Fitting a nanobody to lactoylglutathione lyase

The site considered here, on lactoylglutathione lyase from Actinomycetes, mixes acidic and basic side chains with prolines and aromatic rings. A nanobody covering it must fit an uneven surface of strands and loops while compensating polar groups for the water they lose. All structures and outcomes below are computed predictions, plausible but not verified by measurement.

Target sequence: MTALRIAHANIRTRDLKASVAFYRELGLEISGCLRLGEDATLVYLAAPGAPDLTIELAAHHHAPADFDRSPGSGHLALAVGDLDALVARLAKAGVQPESPPYHPGDRPDLRVCFVQDPSGVRVELIEGSFPTPKDELPAGLSGA

Starting nanobody: EVQLVESGGGLVQAGGSLRLSCVASGITISGRSLAWYRQPPGNERDWVATINPYQKIYADSVKGRFTVSRDNAKNTLYLQMNSLEPEDTATYYCWDSAKQIWGQGTLVTVSS

Backbone model:
């Protein structure tokens, strides 16, 4: 009842076009895009037969020096039903999220928080079904 | 063996500024999700701010006045507190998400 599905694996990239080209050679296609203000562009890639299981390529524009932009700093995302109930259950189990639920990029339609597994792997908990976002693709990717 | 040690607390007049430090040992803070919490006298511990690999997130009561940051070379988390109000009086704690551990706290008193 708590977890609905695995939504995506997040992969950080310093070269969004090169990363998209690499995953296209593996048979994935662009399935969506999410803009987080002016700071980040997220491009979603999926296999043709599984459009809701995606790789989320994250390009952070002009990231401050105190942020970690390394490619290995990605995360796993789960779509969950009742985020507040899950957070309460995790608290009883001694697991406190990184923050209370919040709206990335101030988008009212997106509500998340992050937890870490015992090994430090970041896991994003996304409230709801999380249909793949359809924001406008960056220039140079929209015709491909 | 993992320790978080806060410092920089003290007495400050309303409207003033203070910077808190949290020095970590036994872990490397780069790439980690770290937070500041505070406990006002006689109250529960409240979340203040989180820094994770890509975002800084703030409680509404401090947004625009407080800034969380880190210095990876010094293995230190900071909380810059500006425009302090008496309601900001609390013991401030840093917290590491991966280990679920707390520091010992540093007291901030804001006088009117």
């Amino acid at each position: 009842m708590t977890a609905l599905r695995i939504a995506h694996a997040n992969i950080r990239t310093r070269d969004l076009k090169a990363s998209v080209a690499f995953y296209r050679e593996l048979g994935l296609e662009i399935s969506g895009c999410l803009r987080l203000g002016e700071d980040a562009t997220l491009v979603y890639l999926a296999a043709p037969g599984a459009p809701d299981l995606t790789i989320e390529l994250a390009a952070h524009h002009h990231a401050p020096a105190d942020f970690d932009r390394s490619p290995g700093s990605g995360h796993l995302a789960l779509a969950v039903g009742d985020l507040d109930a899950l957070v309460a259950r995790l608290a009883k189990a001694g697991v406190q999220p990184e923050s209370p639920p919040y709206h990335p990029g101030d988008r009212p339609d997106l509500r998340v928080c992050f937890v870490q597994d015992p090994s430090g792997v970041r896991v994003e908990l996304i409230e709801g079904s999380f249909p793949t976002p359809k924001d406008e693709l960056p220039a140079g990717l929209s015709g491909a | 063996e993992v320790q978080l040690v806060e410092s920089g607390g003290g007495l400050v007049q309303a409207g003033g500024s203070l910077r808190l430090s949290c020095v970590a040992s036994g872990i490397t803070i780069s790439g980690r999700s770290l937070a500041w919490y505070r406990q006002p006298p006689g109250n529960e511990r409240d979340w203040v701010a989180t820094i994770n690999p890509y975002q800084k997130i703030y409680a509404d009561s401090v947004k625009g006045r407080f800034t969380v940051s880190r210095d990876n070379a010094k293995n230190t988390l900071y909380l810059q507190m500006n425009s302090l109000e008496p309601e900001d009086t609390a013991t401030y704690y840093c917290w590491d998400s991966a280990k679920q551990i707390w520091g010992q706290g540093t007291l901030v008193t804001v006088s009117s």

Residues are numbered sequentially along each chain, not by an antibody convention. Mutations are always in the nanobody, whose binding loops are CDR1, CDR2 and CDR3. Each variant is made from and compared with the working design, the best so far, initially the starting nanobody.

1. In CDR2, Tyr54 lies against target Arg12 and His60 and hydrogen-bonds to Ser73, while Gln55 hydrogen-bonds to target Tyr102. Would Y54G/Q55G be expected to bind less well than the working design? Prediction: No, about as well. Gly54 only grazes target His60, and Gly55 has no lasting partner. The original side chains apparently contribute little net benefit in this pose. The working design stays.

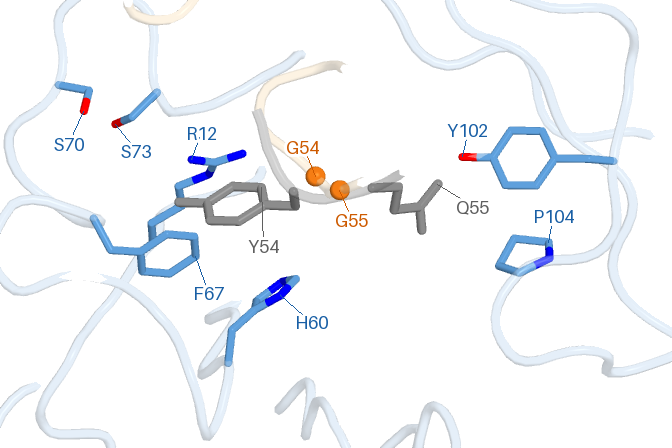
Y54G/Q55G, with old side chains gray and new ones orange, beside target Arg12, His60, Ser73 and Tyr102 in blue. Each close-up shows one of several predicted models, with close polar atoms joined by dashes; some don't hold up in repeat predictions, and the text doesn't count them.

2. Y54R/Q55Y/Q100F changes the same pair plus CDR3 Gln100, which touches target Val95 and hydrogen-bonds to the backbone of Gln96. Is it predicted to be a poorer binder? Prediction: Yes, a far poorer one, and it is dropped. No reliable pose emerges, so contacts cannot explain the loss. Repulsion between Arg54 and target Arg12 is one possibility.

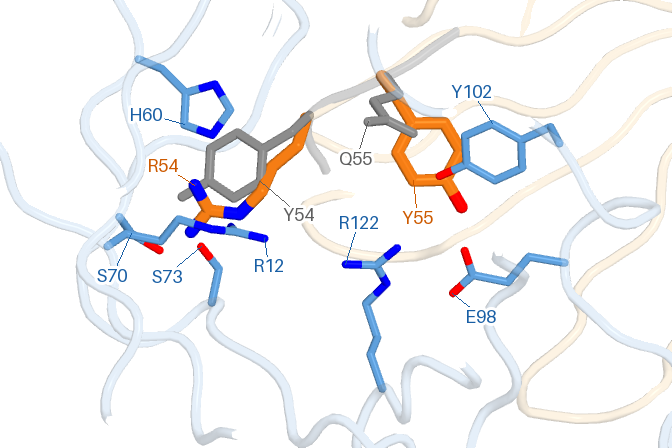
Y54R/Q55Y laid onto the earlier design's pose, with target Arg12, His60 and Tyr102.

3. CDR1 Ala35 grazes target Glu98, Gln55 meets target Tyr102, and CDR3 Trp95 covers target Gln96, Pro97 and Glu98. Is modelled binding enhanced by A35H/Q55W/W95L? Prediction: No, greatly diminished. The variant cannot be placed with confidence and is discarded. Shrinking Trp95 may remove useful packing, or either enlarged residue may crowd the interface.

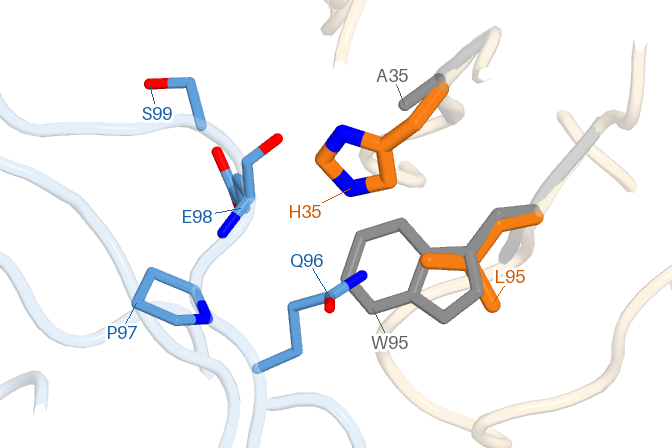
A35H/W95L laid onto the earlier design's pose, with target Gln96, Pro97, Glu98 and Ser99.

4. A35K alone replaces the methyl group beside target Glu98 with a long, positive side chain. If it were made, would predicted binding suffer? Prediction: Yes, severely. No dependable pose is found, despite the opposite charge nearby. Position 35 probably has too little room for lysine, which would also fit the histidine variant. Ala35 stays.

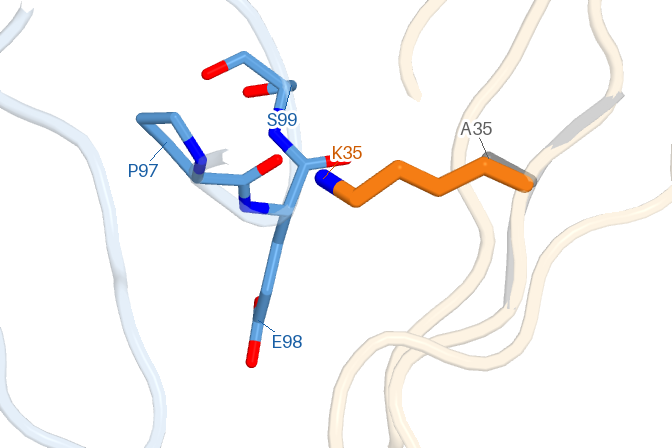
A35K laid onto the earlier design's pose, with target Pro97, Glu98 and Ser99.

5. CDR1 Ser30 has no persistent target contact. For S30F, in which direction does computed binding change, if any? Prediction: No appreciable change. Phe30 rests on target Pro64 and Phe67, while target Arg12 trades contact with nanobody Tyr54 for Pro53. The added packing seems to bring little by itself, and the variant is not kept.

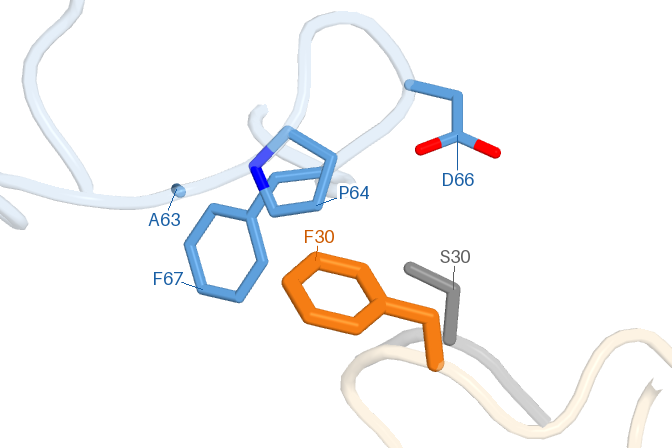
S30F, with the old binder laid onto the new pose, near target Pro64 and Phe67.

6. CDR2 Lys56 forms a salt bridge with target Asp66 and touches Phe67, while Tyr54 meets target Arg12, His60 and Ser73. Would Y54Q/K56A be expected to bind less well? Prediction: No, about as well. Gln54 makes only glancing contacts, and Ala56 has no steady ones. The salt bridge may barely repay the cost of taking its charges out of water. Neither mutation is adopted.

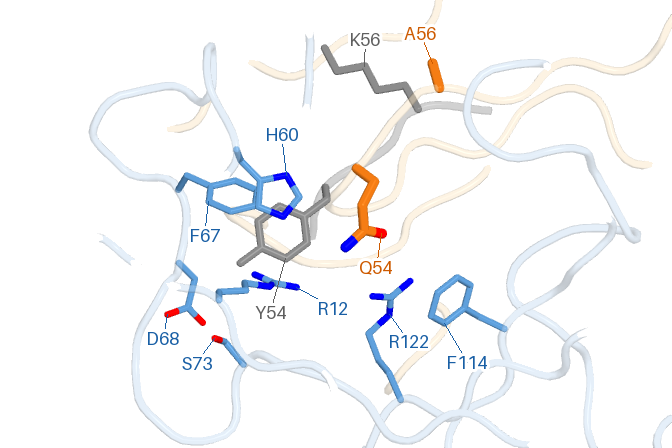
Y54Q/K56A with target Arg12, His60, Phe67 and Ser73.

7. CDR1 Ser33 hydrogen-bonds to target Glu98, Gln116 and Arg122. Is S33D predicted to be a poorer binder? Prediction: Yes, a much poorer one. Its pose is uncertain, but a likely cause is that aspartate holds a negative charge close to target Glu98, outweighing any attraction to Arg122. Ser33 stays.

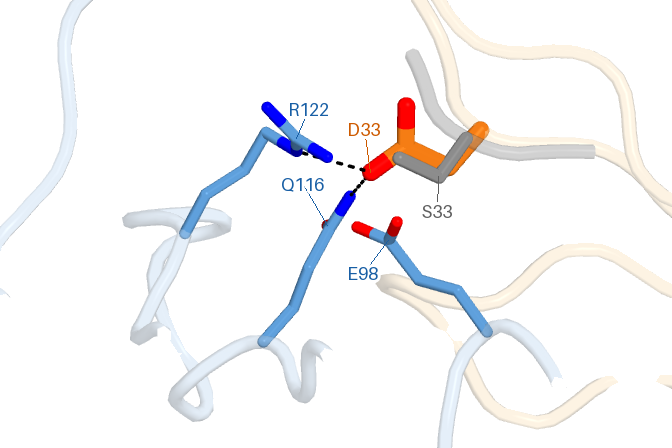
S33D with target Glu98, Gln116 and Arg122.

8. S33T/A98R alters that serine and CDR3 Ala98, which brushes target Gln116 and Gly120. Is modelled binding enhanced? Prediction: No, diminished. Thr33 touches target Glu98 but lacks serine's hydrogen bonds, Arg98 makes only faint contacts, and nanobody Thr50 loses its packing against target Ser99. Threonine's extra methyl may fit badly, though the pair does not isolate it. The variant is set aside.

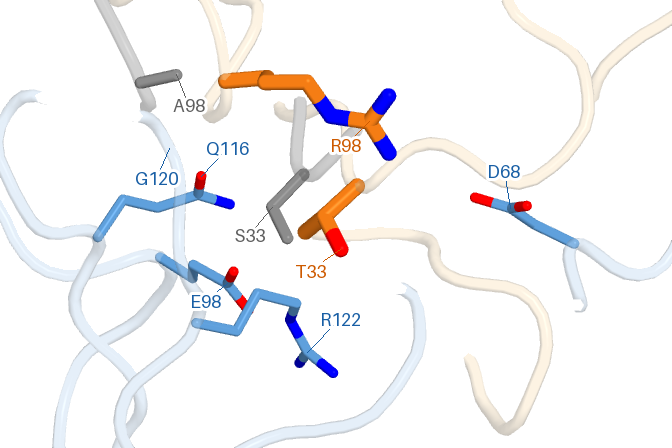
S33T/A98R with target Glu98, Gln116, Gly120 and Arg122.

9. Ser30 still lacks a steady partner, and Ala98 only skims target Gln116 and Gly120. If S30F/A98R were made, would predicted binding suffer? Prediction: No, it would actually improve. Phe30 lies against target Asp66, Phe67 and Asp68, Arg98 against target Gln116, and nanobody Ser97 against target Glu98. Since S30F alone was neutral, Arg98 probably contributes through its longer reach, by itself or together with Phe30. This becomes the working design.

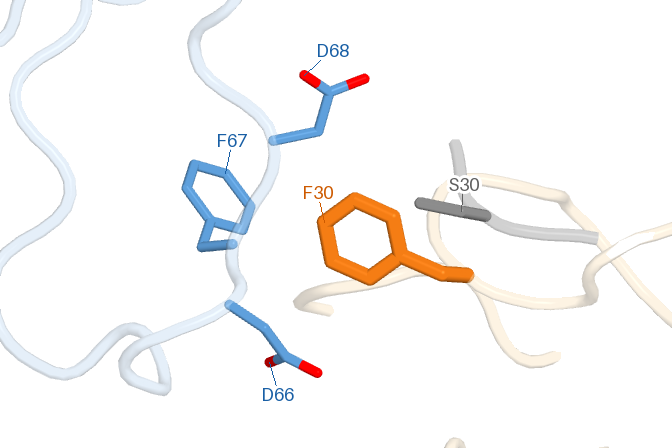
S30F with target Asp66, Phe67 and Asp68.

10. CDR2 Pro53 now touches target Phe67, Tyr54 touches target His60 and Phe67, and Arg98 meets target Gln116. For P53I/Y54W/R98P, which way does computed binding move? Prediction: Downward, binding deteriorates. Ile53 contacts target Arg12 and Phe67, Trp54 contacts target Ala58 and His60, and Pro98 still meets Gln116. However, nanobody Ser97 loses its hydrogen bond to that glutamine. Proline may distort CDR3, though the CDR2 mutations could also be responsible. None is kept.

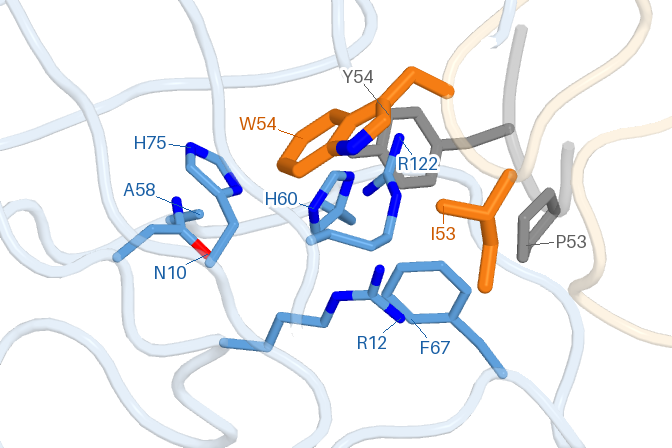
P53I/Y54W with target Arg12, Ala58, His60 and Phe67.

11. F30G/Y54F removes the ring lying on target residues Asp66 to Asp68 and the hydroxyl of the tyrosine beside target His60. Would it be expected to bind less well? Prediction: No, about as well. Gly30 has no stable contact, Phe54 still meets His60, and nanobody Pro53 gains target Arg122 as Arg98 loses its packing on target Gln116. Neither removed group appears essential here, nor does that Arg98 contact. The working design stays.

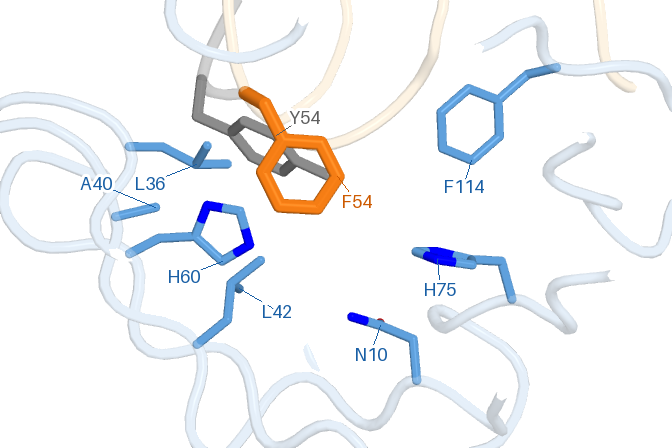
Y54F, with the old binder laid onto the new pose, near target Leu36, His60, His75 and Phe114.

12. CDR2 Thr50 sits against target Glu98 and Ser99 and hydrogen-bonds to the Glu98 backbone. Is T50L predicted to be a poorer binder? Prediction: Yes, a poorer binder. Leu50 keeps the packing but has no hydroxyl for the hydrogen bond. Leaving that backbone group unpaired probably costs more than new contacts elsewhere, with target Arg12 and Arg122, return. Thr50 stays.

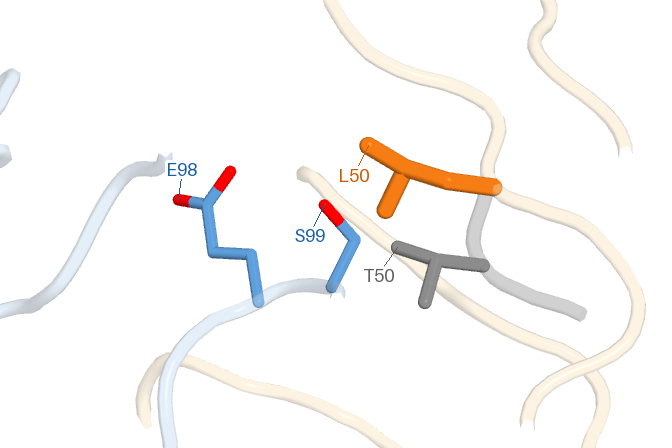
T50L with target Glu98 and Ser99.

13. Phe30 covers the target loop around Phe67, Ser33 touches target Glu98, and CDR2 Ile57 touches target Tyr102. Is modelled binding enhanced by F30M/S33E/I57V? Prediction: No, diminished. Met30 loses the loop, Val57 keeps its partner, and contacts with target Gln96 thin out. Glu33 forms a salt bridge with target Arg122 but sits close to target Glu98. As with S33D, repulsion plausibly contributes. The variant is dropped.

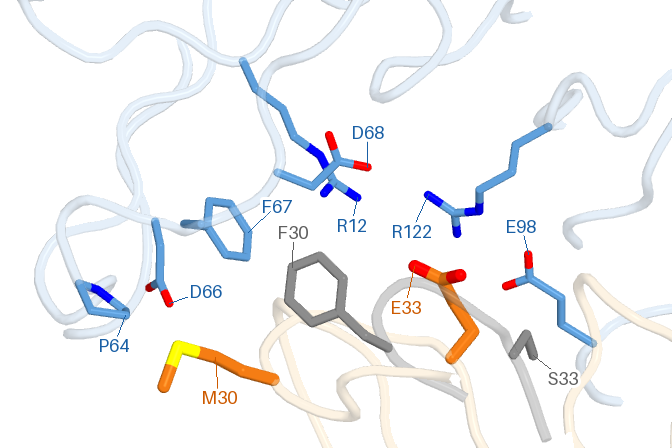
F30M/S33E with target Phe67, Glu98 and Arg122.

14. CDR2 Asn52 grazes target Glu98 and Arg122, Gln55 hydrogen-bonds to target Tyr102, and CDR3 Ser97 touches target Glu98 and hydrogen-bonds to Gln116. If N52I/Q55E/S97G were made, would predicted binding suffer? Prediction: Yes, it would suffer. Ile52 and Gly97 scarcely reach the target, and Glu55 bonds instead to the backbone of target Gly105. Lost polar contacts or a looser CDR3 could be the cause. The working design is unchanged.

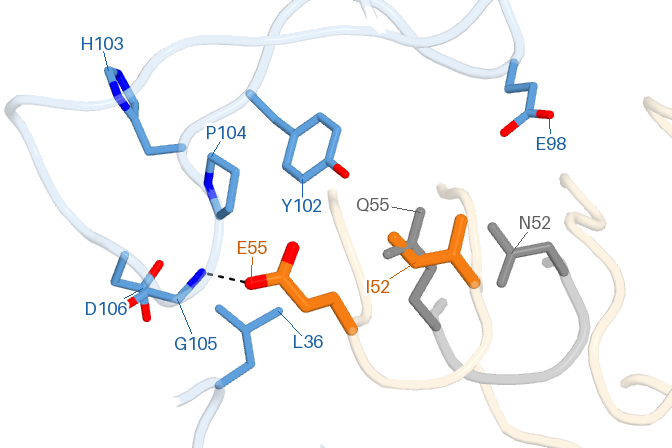
N52I/Q55E with target Glu98, Tyr102 and Gly105.

15. Pro53 in CDR2 rests against target Phe67. For P53D, in which direction does computed binding change, if any? Prediction: Upward, binding improves greatly. Asp53 forms salt bridges with target Arg12 and Arg122 and hydrogen-bonds to His60. The nanobody also gains hydrogen bonds from its Gly31 backbone to target Arg12 and from Asn52 to target Tyr102. A carboxylate probably suits this spot because it pairs with both arginines, which proline cannot do. P53D joins the working design.

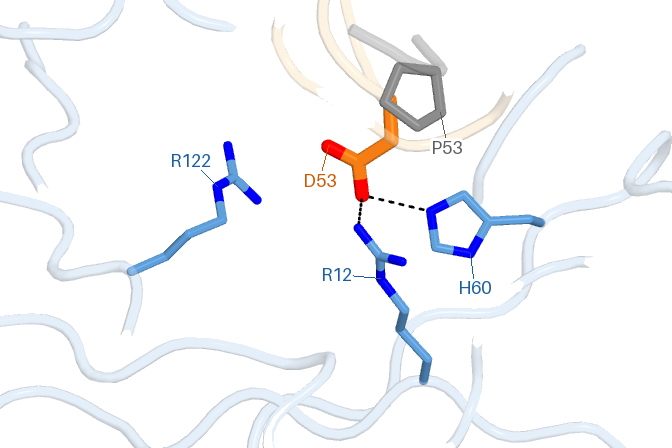
P53D, with the old binder laid onto the new pose, near target Arg12, His60 and Arg122.

16. CDR1 Thr28 brushes target Asp66, Ser33 hydrogen-bonds to target Glu98, and CDR2 Ile51 has no regular partner. Would T28S/S33A/I51R be expected to bind less well? Prediction: No, it would bind better. Ser28 remains peripheral, Ala33 nestles against target Glu98, and Arg51 forms a salt bridge with target Asp39. Nanobody Asn52 now hydrogen-bonds to Glu98, and Tyr54 gains target Ala58 and Phe114. The new charge pair is a plausible cause, although no mutation is isolated. All three are carried forward.

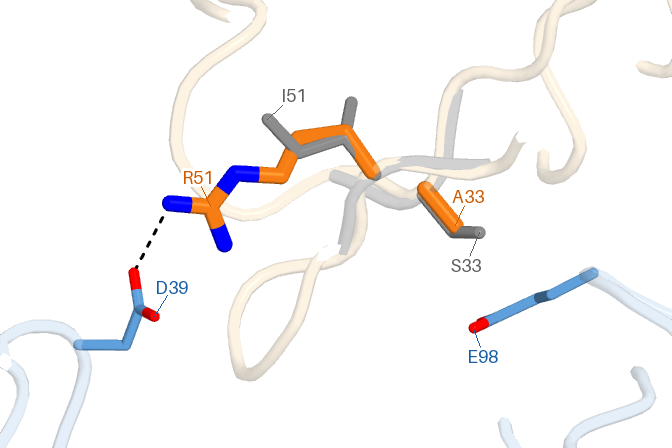
S33A/I51R with target Asp39 and Glu98.

17. Phe30 now lies on target Ala63, Pro64 and Phe67, Asp53 bridges the two target arginines, and Ile57 touches target Ser99 and Tyr102. Is F30D/D53E/I57E predicted to be a poorer binder? Prediction: Yes, a far poorer one. The pose shifts, Asp30 loses the loop, and Glu57 retains only Tyr102. Glu53 keeps target Arg12 and reaches Ser70 but gives up Arg122 and His60, and the Arg51 salt bridge breaks. Glutamate may be too long at position 53, or the acids replacing hydrophobic residues may be responsible. The variant is discarded.

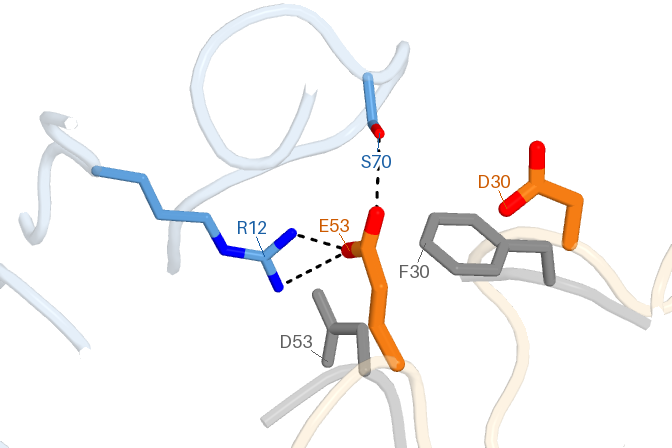
F30D/D53E, with the old binder laid onto the new pose, near target Arg12 and Ser70.

The best design overall is variant 16, carrying T28S/S30F/S33A/I51R/P53D/A98R. Its interface is modelled with confidence, and it is predicted to bind far better than the starting nanobody.

Final sequence: EVQLVESGGGLVQAGGSLRLSCVASGISIFGRALAWYRQPPGNERDWVATRNDYQKIYADSVKGRFTVSRDNAKNTLYLQMNSLEPEDTATYYCWDSRKQIWGQGTLVTVSS

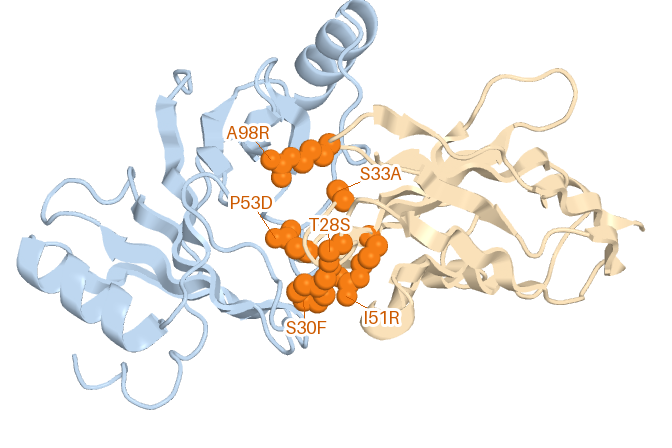
The whole final complex, with the target pale blue, the nanobody pale orange and side chains that differ from the start as orange spheres.

The predictions favor, above all, a short acidic side chain at nanobody position 53, where aspartate engages target Arg12, Arg122 and His60. They also favor Arg51 opposite target Asp39 and Arg98 beside target Gln116, though both gains came with other mutations. Around target Glu98 they prefer small, uncharged residues: alanine or serine at 33, alanine at 35, and threonine at 50 for its hydrogen bond to the target backbone.

Nanobody Tyr37, Trp47 and Trp95 line the target stretch from Gln96 to Pro100 and seem worth preserving, although none was varied alone. The same holds for the polar Asn52 and Ser97 and the hydrophobic Ile57. Tyr54 ends among target Leu36, Leu42, His60 and Phe114, but it, Gln55 and Phe30 were replaceable in earlier designs, so visible contacts need not mean stronger predicted binding. The predictions argue against an acid at 33, bulk at 35 and leucine at 50, and more tentatively against branching at 33 or a longer acid at 53.